# An antibody against a staphylococcal cyclophilin-like domain

A tyrosine in a target loop, right beside a proline, offers an antibody both a ring to lie against and a hydroxyl for hydrogen bonding. The target is a cyclophilin-like domain-containing protein from Staphylococcus, and the binder is an antibody Fv. All structures and binding changes here are a computational model's predictions, not observations.

Target sequence: MTHISLTIQDKTYDATLYDNPTTHQLSTLLPLTITMNELHGNEKYHTLDTTLPTNAEAVRTIKTGDFMLYGDNTLVLFYQDFSTPYTYTKLGKLNDTTDLENLLGHGNVTITISKAE

Starting design: VH: EVQLQESGPSLVKPSQTLSLTCSVTGDSIILLDVSWIRKFPGNKLEYMGYIDPFGIIHYHPSLKSRISITRDTSKNQYYLQLNSVTTEDTATYYCASIYDYVWGAGTTVTVSS VL: DIVLTQSPATLSVTPGDSVSLSCRASQSVDSMLHWYQQKSHESPRLLIKYASESMSGIPSRFSGSGSGTDFTLSINSVETEDFGMYFCQQLDEPPWTFGGGTKLEIK

Predicted structure:
């Protein structure tokens, strides 16, 4: 388990990355400052310039703060609880999601992802 | 709200290609997943395939050799092609978004010589 | 492919009756099951998503229950507008197959 930080505007969220080949490769790319785009009123996404290892699985239920990979290059941060038929590679989750939806808003948002120590 | 509407020919001859268009109106800034579903005489529904919001395409294995799903996001249009049709392809064809829970009105296609 | 078996194939009722429609999956689909109503000459209308979540605007007399392989759509006090076809669809494993349908008709 590795800790990372997601900074949105002036608030930093602590996140836990699972221990898998995908998150190991993702960690080599940090820090990242990315613009995440809105999708479906429940998630933000960013398509990377590179690919990551995948282990896509049926997750069925999404929780606010879940952090996942769609396909082999698209980072997804969820900010609603819902059910989905799509498959994802699990990356991690935000440990505290207080005010997350309000801070993300329903448009594009800039997020900085960095290693925590 | 998002609305979907199918269009295309109502009659196609055997061995020809069936081509249908799904037109999207409403909130056009949302990328959709678009599924194609058909209802046969006798009220049986078949899921044919879909294109996800990122343009990744998935086909029912039984149709994979003769189906094509494409899109033009600048026109908010999604397309179905079904090659080498037979009378068994006679059905009402729907486009739908599973993620947005919306269906088009459907278009009936008869395959007959 | 996951097979969905709906029963009964036809259900004849008098308005005011309460009924249950069954959908049985050939393997567990967790709660990844939708229920649709389709009246003559209309497109399918999603009633219940993910086994038990009612769609906005659906009358409260419709409810869904079940998980795994056995699912039920319940209609309390059937109204004349409820007659038509009912389909289940699984969304657990592509292709996202449909059941054969139940026809709800007036007795």
């Amino acid at each position: 388990m590795t800790h990372i930080s997601l900074t949105i505007q002036d608030k930093t969220y602590d996140a836990t990355l699972y221990d898998n080949p995908t998150t190991h490769q993702l960690s080599t790319l940090l820090p990242l400052t990315i613009t995440m785009n809105e999708l479906h009123g429940n998630e933000k996404y960013h398509t990377l310039d590179t690919t990551l290892p995948t282990n896509a699985e049926a997750v069925r239920t999404i929780k606010t703060g879940d952090f996942m990979l769609y396909g082999d290059n698209t980072l997804v941060l969820f900010y609603q609880d819902f059910s989905t038929p799509y498959t994802y590679t699990k990356l991690g989750k935000l440990n505290d999601t207080t005010d997350l939806e309000n801070l993300l808003g329903h448009g594009n948002v800039t997020i900085t992802i960095s290693k925590a120590e | 709200e998002v609305q979907l509407q199918e269009s295309g020919p109502s009659l196609v001859k055997p061995s020809q290609t069936l081509s249908l268009t799904c037109s999207v109106t409403g909130d056009s800034i949302i990328l959709l997943d678009v599924s194609w579903i058909r209802k046969f005489p006798g009220n049986k529904l078949e899921y044919m395939g879909y294109i996800d919001p990122f343009g990744i395409i998935h086909y029912h294995p039984s149709l994979k050799s003769r189906i094509s799903i494409t899109r033009d996001t600048s026109k908010n249009q999604y397309y179905l092609q079904l090659n080498s049709v037979t009378t068994e392809d006679t059905a009402t064809y729907y486009c739908a978004s599973i993620y947005d829970y919306v269906w088009g009105a459907g278009t009936t296609v008869t395959v007959s010589s | 492919d996951i097979v969905l078996t709906q029963s009964p194939a036809t259900l004849s009722v008098t308005p005011g009756d309460s009924v249950s429609l069954s959908c049985r999956a050939s393997q567990s689909v967790d709660s990844m099951l939708h229920w649709y109503q389709q009246k003559s000459h209309e497109s399918p209308r999603l009633l219940i998503k993910y086994a038990s979540e009612s769609m906005s605007g659906i009358p409260s007399r419709f409810s869904g229950s079940g998980s795994g392989t056995d699912f039920t759509l319940s209609i309390n006090s059937v109204e004349t507008e409820d007659f038509g076809m009912y389909f289940c669809q699984q969304l657990d494993e592509p292709p996202w197959t449909f059941g054969g349908g139940t026809k709800l008709e007036i007795k």

Numbering is sequential along each chain. That tyrosine is target Y86, sharing a loop with S83, T84 and P85. Other target loops contribute H40 and R60, while strands supply L39, Y45, T47, Y70 and T74. Each design is compared with the working design, the best so far.

## Heavy-chain D33Y and D52I

What happens when two CDR-H1 and CDR-H2 aspartates become tyrosine and isoleucine? Computed binding goes down sharply. Heavy-chain D33 lay against target Y86, and D52 hydrogen-bonded to target Y70, which isoleucine cannot do. The new complex cannot be modelled reliably, and the two effects cannot be separated.

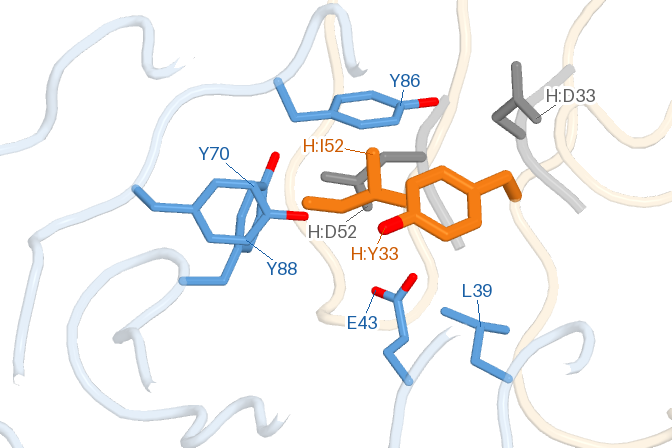
Heavy-chain D33Y and D52I near target Y70 and Y86, with old side chains gray, new ones orange and target residues blue. Here and below, any dashes link polar atoms that lie close in one sampled model; some don't hold up in repeat predictions, and the text doesn't count them.

## Heavy-chain H58N

What does asparagine do at this CDR-H2 position? The predicted effect is neutral. Neither residue touches the target steadily, although heavy-chain Y99 loses hydrogen bonds to target N42 and E43. Histidine stays.

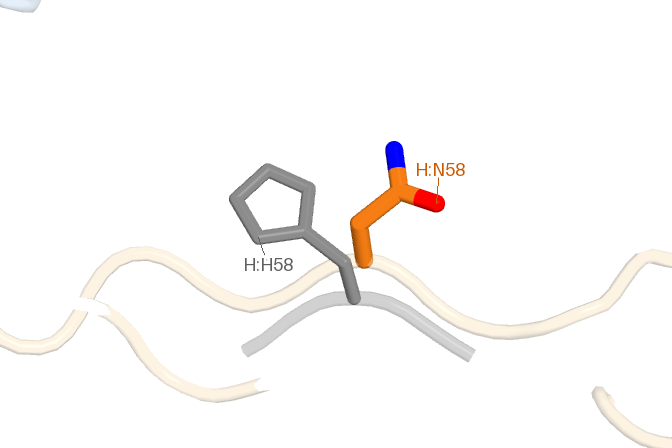
Heavy-chain H58N, with no target residue close enough to draw.

## Heavy-chain P53A

And alanine for the CDR-H2 proline? Computed binding goes up, and this becomes the working design. Both residues touch target L39, so the difference seems to lie nearby. Heavy-chain D33 gains hydrogen bonds to target H40 and Y86, and heavy-chain I98 reaches Y86, although heavy-chain Y99 releases target N42 and E43. Removing proline's backbone constraint may let the loops settle differently.

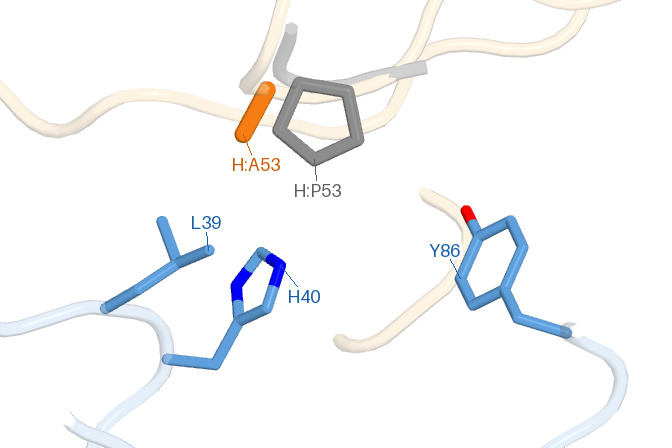
Heavy-chain P53A with target L39, H40 and Y86.

## Light-chain D30E and L91Y

How do two larger side chains fare in CDR-L1 and CDR-L3? The design is far inferior by the score. Glutamate keeps the salt bridge to target R60, and tyrosine keeps leucine's contact with target P85, but light-chain W96 loses target Y86. Crowding is plausible, though neither substitution is tested alone.

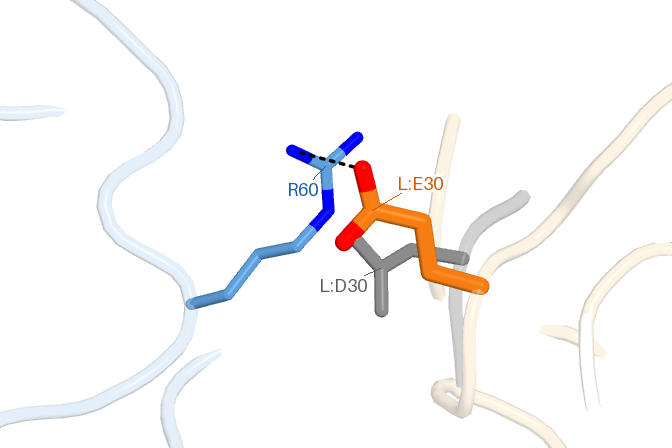
Light-chain D30E with target R60.

## Heavy-chain D33A

What follows from trimming this aspartate to a methyl group? The predicted effect is strongly negative. The hydrogen bonds to target H40 and Y86 vanish, and alanine only grazes Y86. Heavy-chain I98 and Y99 also lose contacts. The position probably needs enough side chain to reach both target rings.

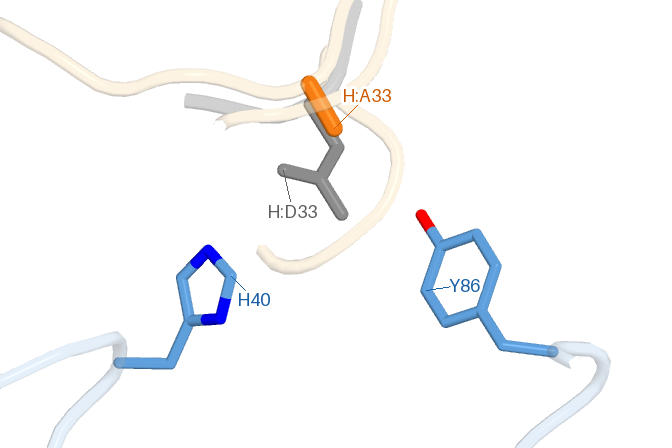
Heavy-chain D33A with target H40 and Y86.

## Light-chain W96F

How does a smaller aromatic fare in CDR-L3? Computed binding goes down steeply. Tryptophan covered target P85 and Y86, whereas phenylalanine yields no dependable placement of the antibody. The broad indole is probably needed to span both residues.

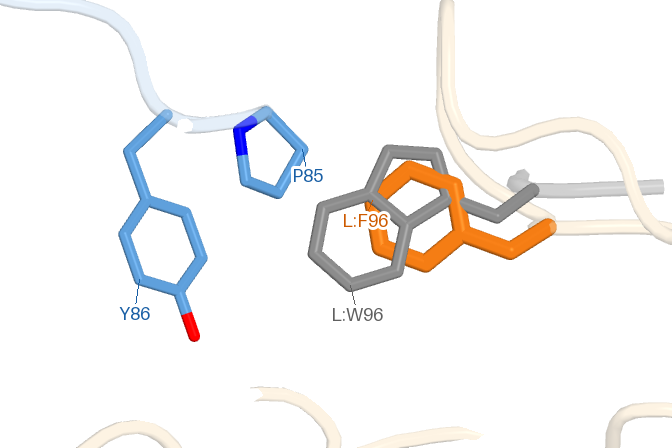
Light-chain W96F with target P85 and Y86.

## Heavy-chain F54Y and Y99L

What if CDR-H2 gains a hydroxyl while CDR-H3 trades tyrosine for leucine? The result is far inferior by the score. Heavy-chain Y54 keeps phenylalanine's contacts with target L39, Y45, Y70 and T74, adding V76 and a hydrogen bond to E43. Heavy-chain L99 touches only target P85, giving up H40, F82, Y86 and a hydrogen bond to T84. Those losses may dominate, but either substitution could contribute.

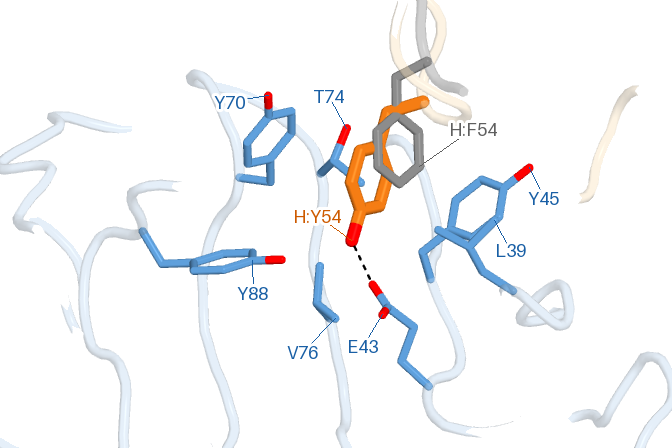
Heavy-chain F54Y with target L39, E43, Y45, Y70, T74 and V76.

## Heavy-chain Y50I

What about a branched aliphatic in place of this CDR-H2 ring? The predicted effect is negative. Isoleucine still meets target Y86, but heavy-chain D33, I98 and Y99 lose contacts with target H40, Y86 and T84, respectively. The tyrosine may help position its neighbours.

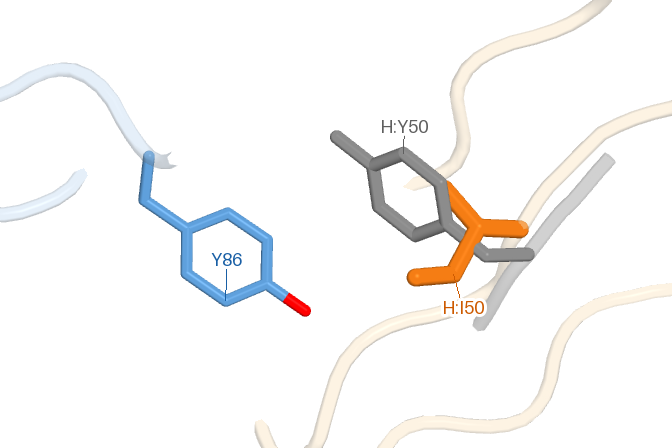
Heavy-chain Y50I with target Y86.

## Light-chain D30S and D92W

What happens when both aspartates facing target R60 become neutral? Computed binding goes down by a wide margin. Each formed a salt bridge with the arginine, which neither serine nor tryptophan can do, and no reliable complex emerges. Lost charge or added bulk could be responsible.

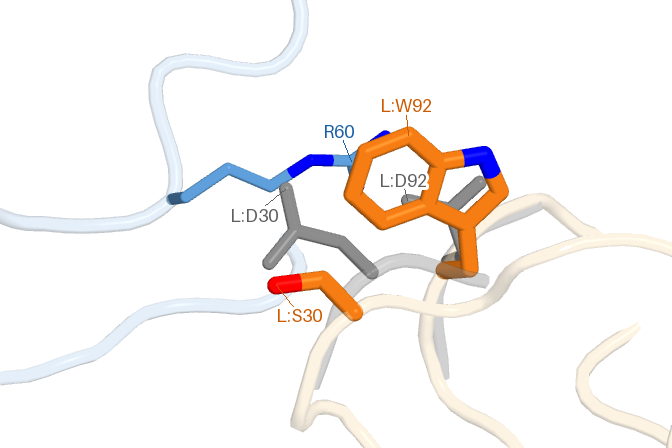
Light-chain D92W and D30S with target R60.

## Heavy-chain Y99N and light-chain D30Y

How does the antibody respond to losing a tyrosine in CDR-H3 and gaining one in CDR-L1? It is superior by the score, and both substitutions carry forward. Heavy-chain N99 trades tyrosine's wider contacts for a hydrogen bond and packing with target H40, while heavy-chain I98 slips from target Y86. Light-chain Y30 gives up the salt bridge but rests against target R60, perhaps through a cation–π interaction. Credit cannot be divided between them.

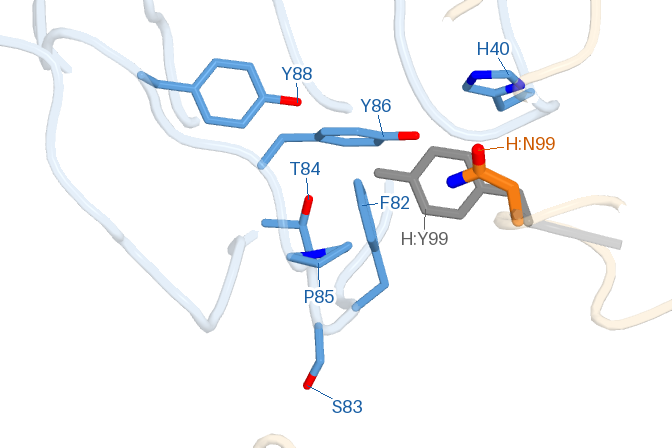
Heavy-chain Y99N with target H40, F82, T84, P85 and Y86.

## Light-chain Y30N and W96F

What comes of shrinking both light-chain aromatics? The predicted effect is heavily negative. Asparagine still touches target R60, but phenylalanine holds only target P85, losing Y86. Heavy-chain D33 also loses its hydrogen bond to target H40. The earlier W96F result suggests that this substitution could account for the drop.

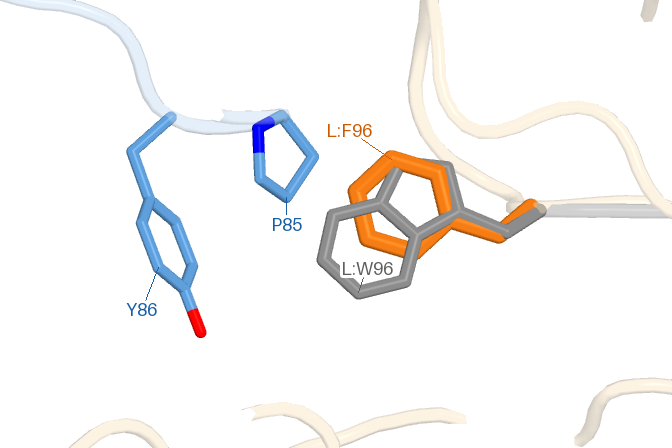
Light-chain W96F with target P85 and Y86.

## Heavy-chain L31F and I98E

What do a ring and an acid do at the interface's edge? Computed binding goes down. Where leucine brushed the target, heavy-chain F31 presses on target L39, and its backbone hydrogen-bonds to H40. Glutamate, like isoleucine, scarcely reaches target Y86. Heavy-chain D33 loses its hydrogen bond to target H40, possibly offsetting the gains, but the cause is unclear.

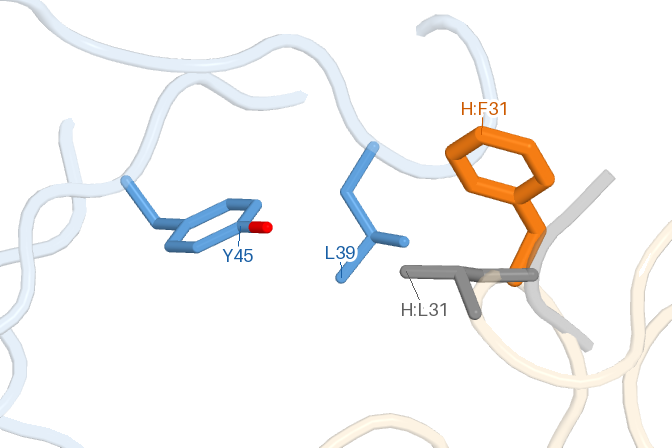
Heavy-chain L31F with target L39 and Y45.

## Heavy-chain Y50V and light-chain M32N

How do valine and asparagine compare with tyrosine and methionine? The design is much inferior by the score. Heavy-chain Y50 lay against target Y86, and light-chain M32 against target R60 and P85. The new arrangement is too uncertain to read. Reduced nonpolar contact is a plausible cause on either chain.

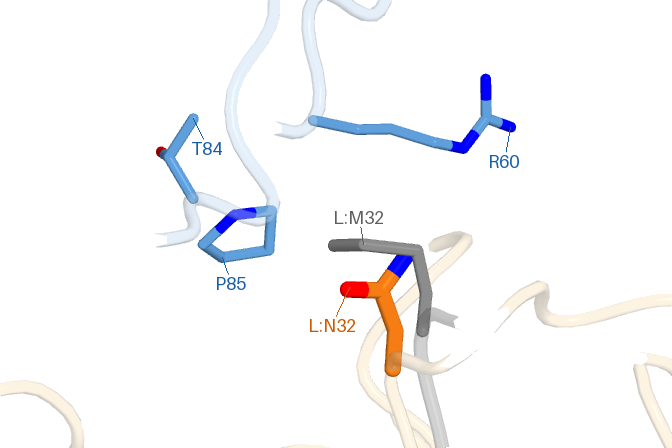
Light-chain M32N with target R60, T84 and P85.

## Light-chain P94L

What if this CDR-L3 proline becomes leucine? Computed binding holds about level. Neither residue makes lasting contact with the target, which probably explains the indifference. Proline stays.

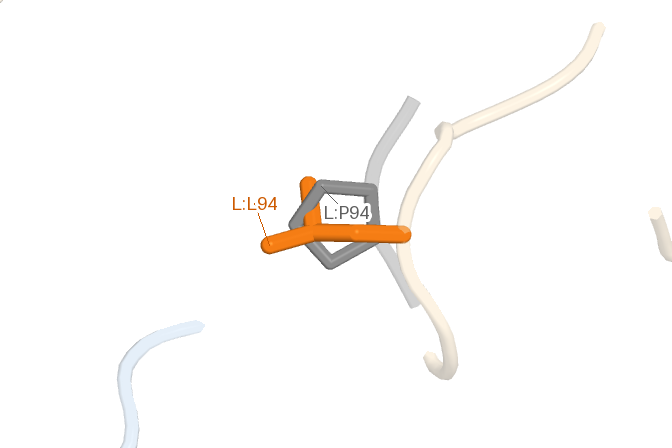
Light-chain P94L, with no target residue in drawing range.

## Heavy-chain F54V and light-chain Y50W

What if one side chain shrinks while another grows? The two designs are comparable by the score. Heavy-chain V54 keeps target Y45 and Y70 but loses L39 and T74. Light-chain W50, in CDR-L2, exchanges a hydrogen bond to the target S83 backbone for contact with P85, still touching S83. Heavy-chain I98 regains target Y86. Gains and losses may cancel, and neither substitution is kept.

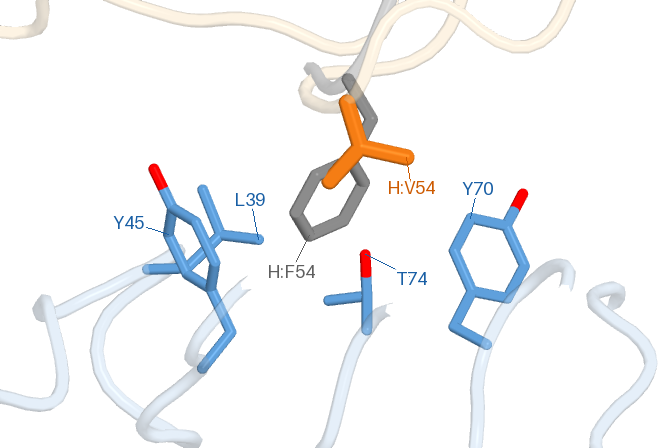
Heavy-chain F54V with target L39, Y45, Y70 and T74.

## Heavy-chain D52E

What difference does one extra methylene make? The predicted effect is large and negative. Glutamate keeps the hydrogen bond to target Y70 and also touches Y86. However, heavy-chain D33, Y50 and A53 lose contacts with target H40, Y86 and L39, respectively. The longer acid probably displaces its neighbours.

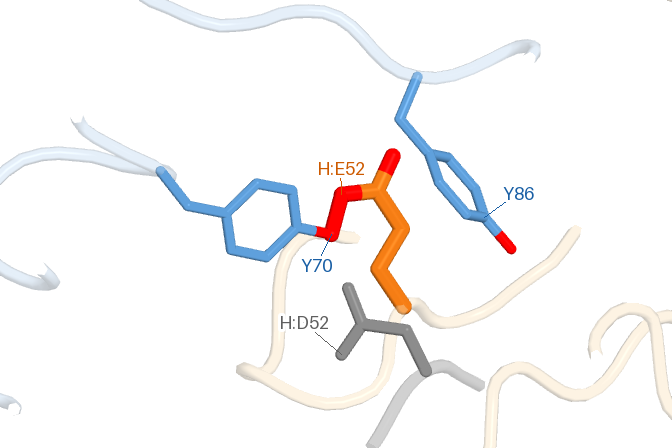
Heavy-chain D52E with target Y70 and Y86.

## Heavy-chain D33Y and I57T

What happens when D33Y returns, paired with a CDR-H2 threonine? Computed binding goes up, and both substitutions are kept. Tyrosine replaces aspartate's hydrogen bonds with packing against target H40 and Y86. Heavy-chain N99 gains a hydrogen bond and packing with target Y86, while heavy-chain I56 leaves target Y70. Neither residue at position 57 touches the target steadily, so tyrosine is the likelier contributor, though untested alone. This points to D52I in the first design's decline, although the surrounding sequence has also changed.

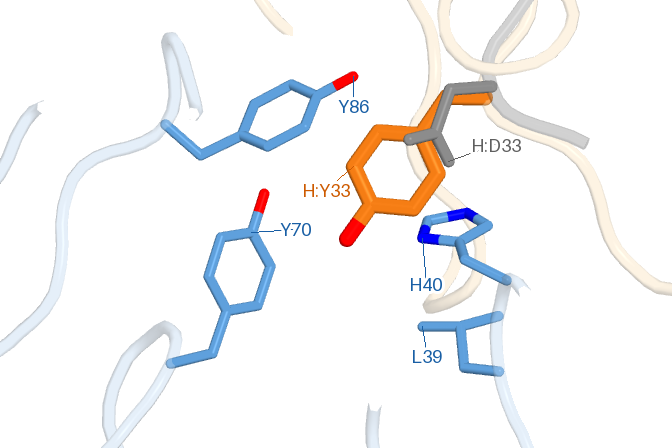
Heavy-chain D33Y with target L39, H40, Y70 and Y86.

## What this target wants

The best design carries heavy-chain D33Y, P53A, I57T and Y99N with light-chain D30Y. It is far superior to the start by the score, and its interface is predicted with confidence.

Final design: VH: EVQLQESGPSLVKPSQTLSLTCSVTGDSIILLYVSWIRKFPGNKLEYMGYIDAFGITHYHPSLKSRISITRDTSKNQYYLQLNSVTTEDTATYYCASINDYVWGAGTTVTVSS VL: DIVLTQSPATLSVTPGDSVSLSCRASQSVYSMLHWYQQKSHESPRLLIKYASESMSGIPSRFSGSGSGTDFTLSINSVETEDFGMYFCQQLDEPPWTFGGGTKLEIK

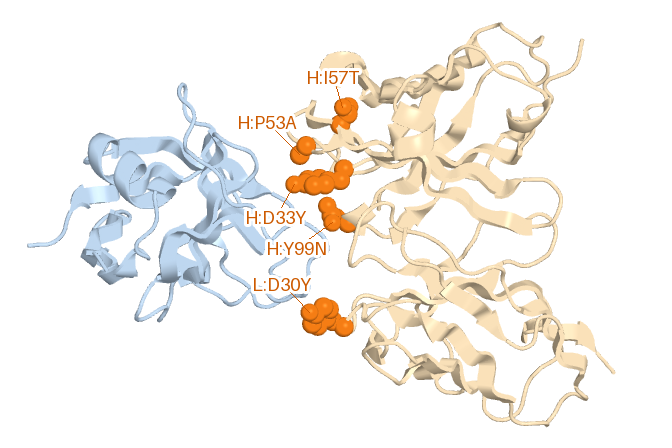
The final complex, with the target pale blue, the binder pale orange and side chains that differ from the start as orange spheres.

The predictions favor surrounding target Y86 with aromatics: heavy-chain Y33 and Y50 and light-chain W96. A small polar residue, heavy-chain N99, hydrogen-bonds to target H40 and Y86. Target P85 takes nonpolar cover from light-chain M32, L91 and W96, while light-chain Y50 bonds to the target S83 backbone.

On the strands, the predictions favor a short acid, heavy-chain D52, facing target Y70, with alanine next to it and a hydrophobic residue at heavy-chain 54. At target R60, they favor light-chain Y30 alongside the salt bridge from light-chain D92.

They argue against shrinking light-chain W96, lengthening heavy-chain D52, placing alanine at heavy-chain 33 or replacing heavy-chain Y50 with a branched aliphatic. Substitutions that keep their own contacts can still lower computed binding, apparently by disturbing their neighbours.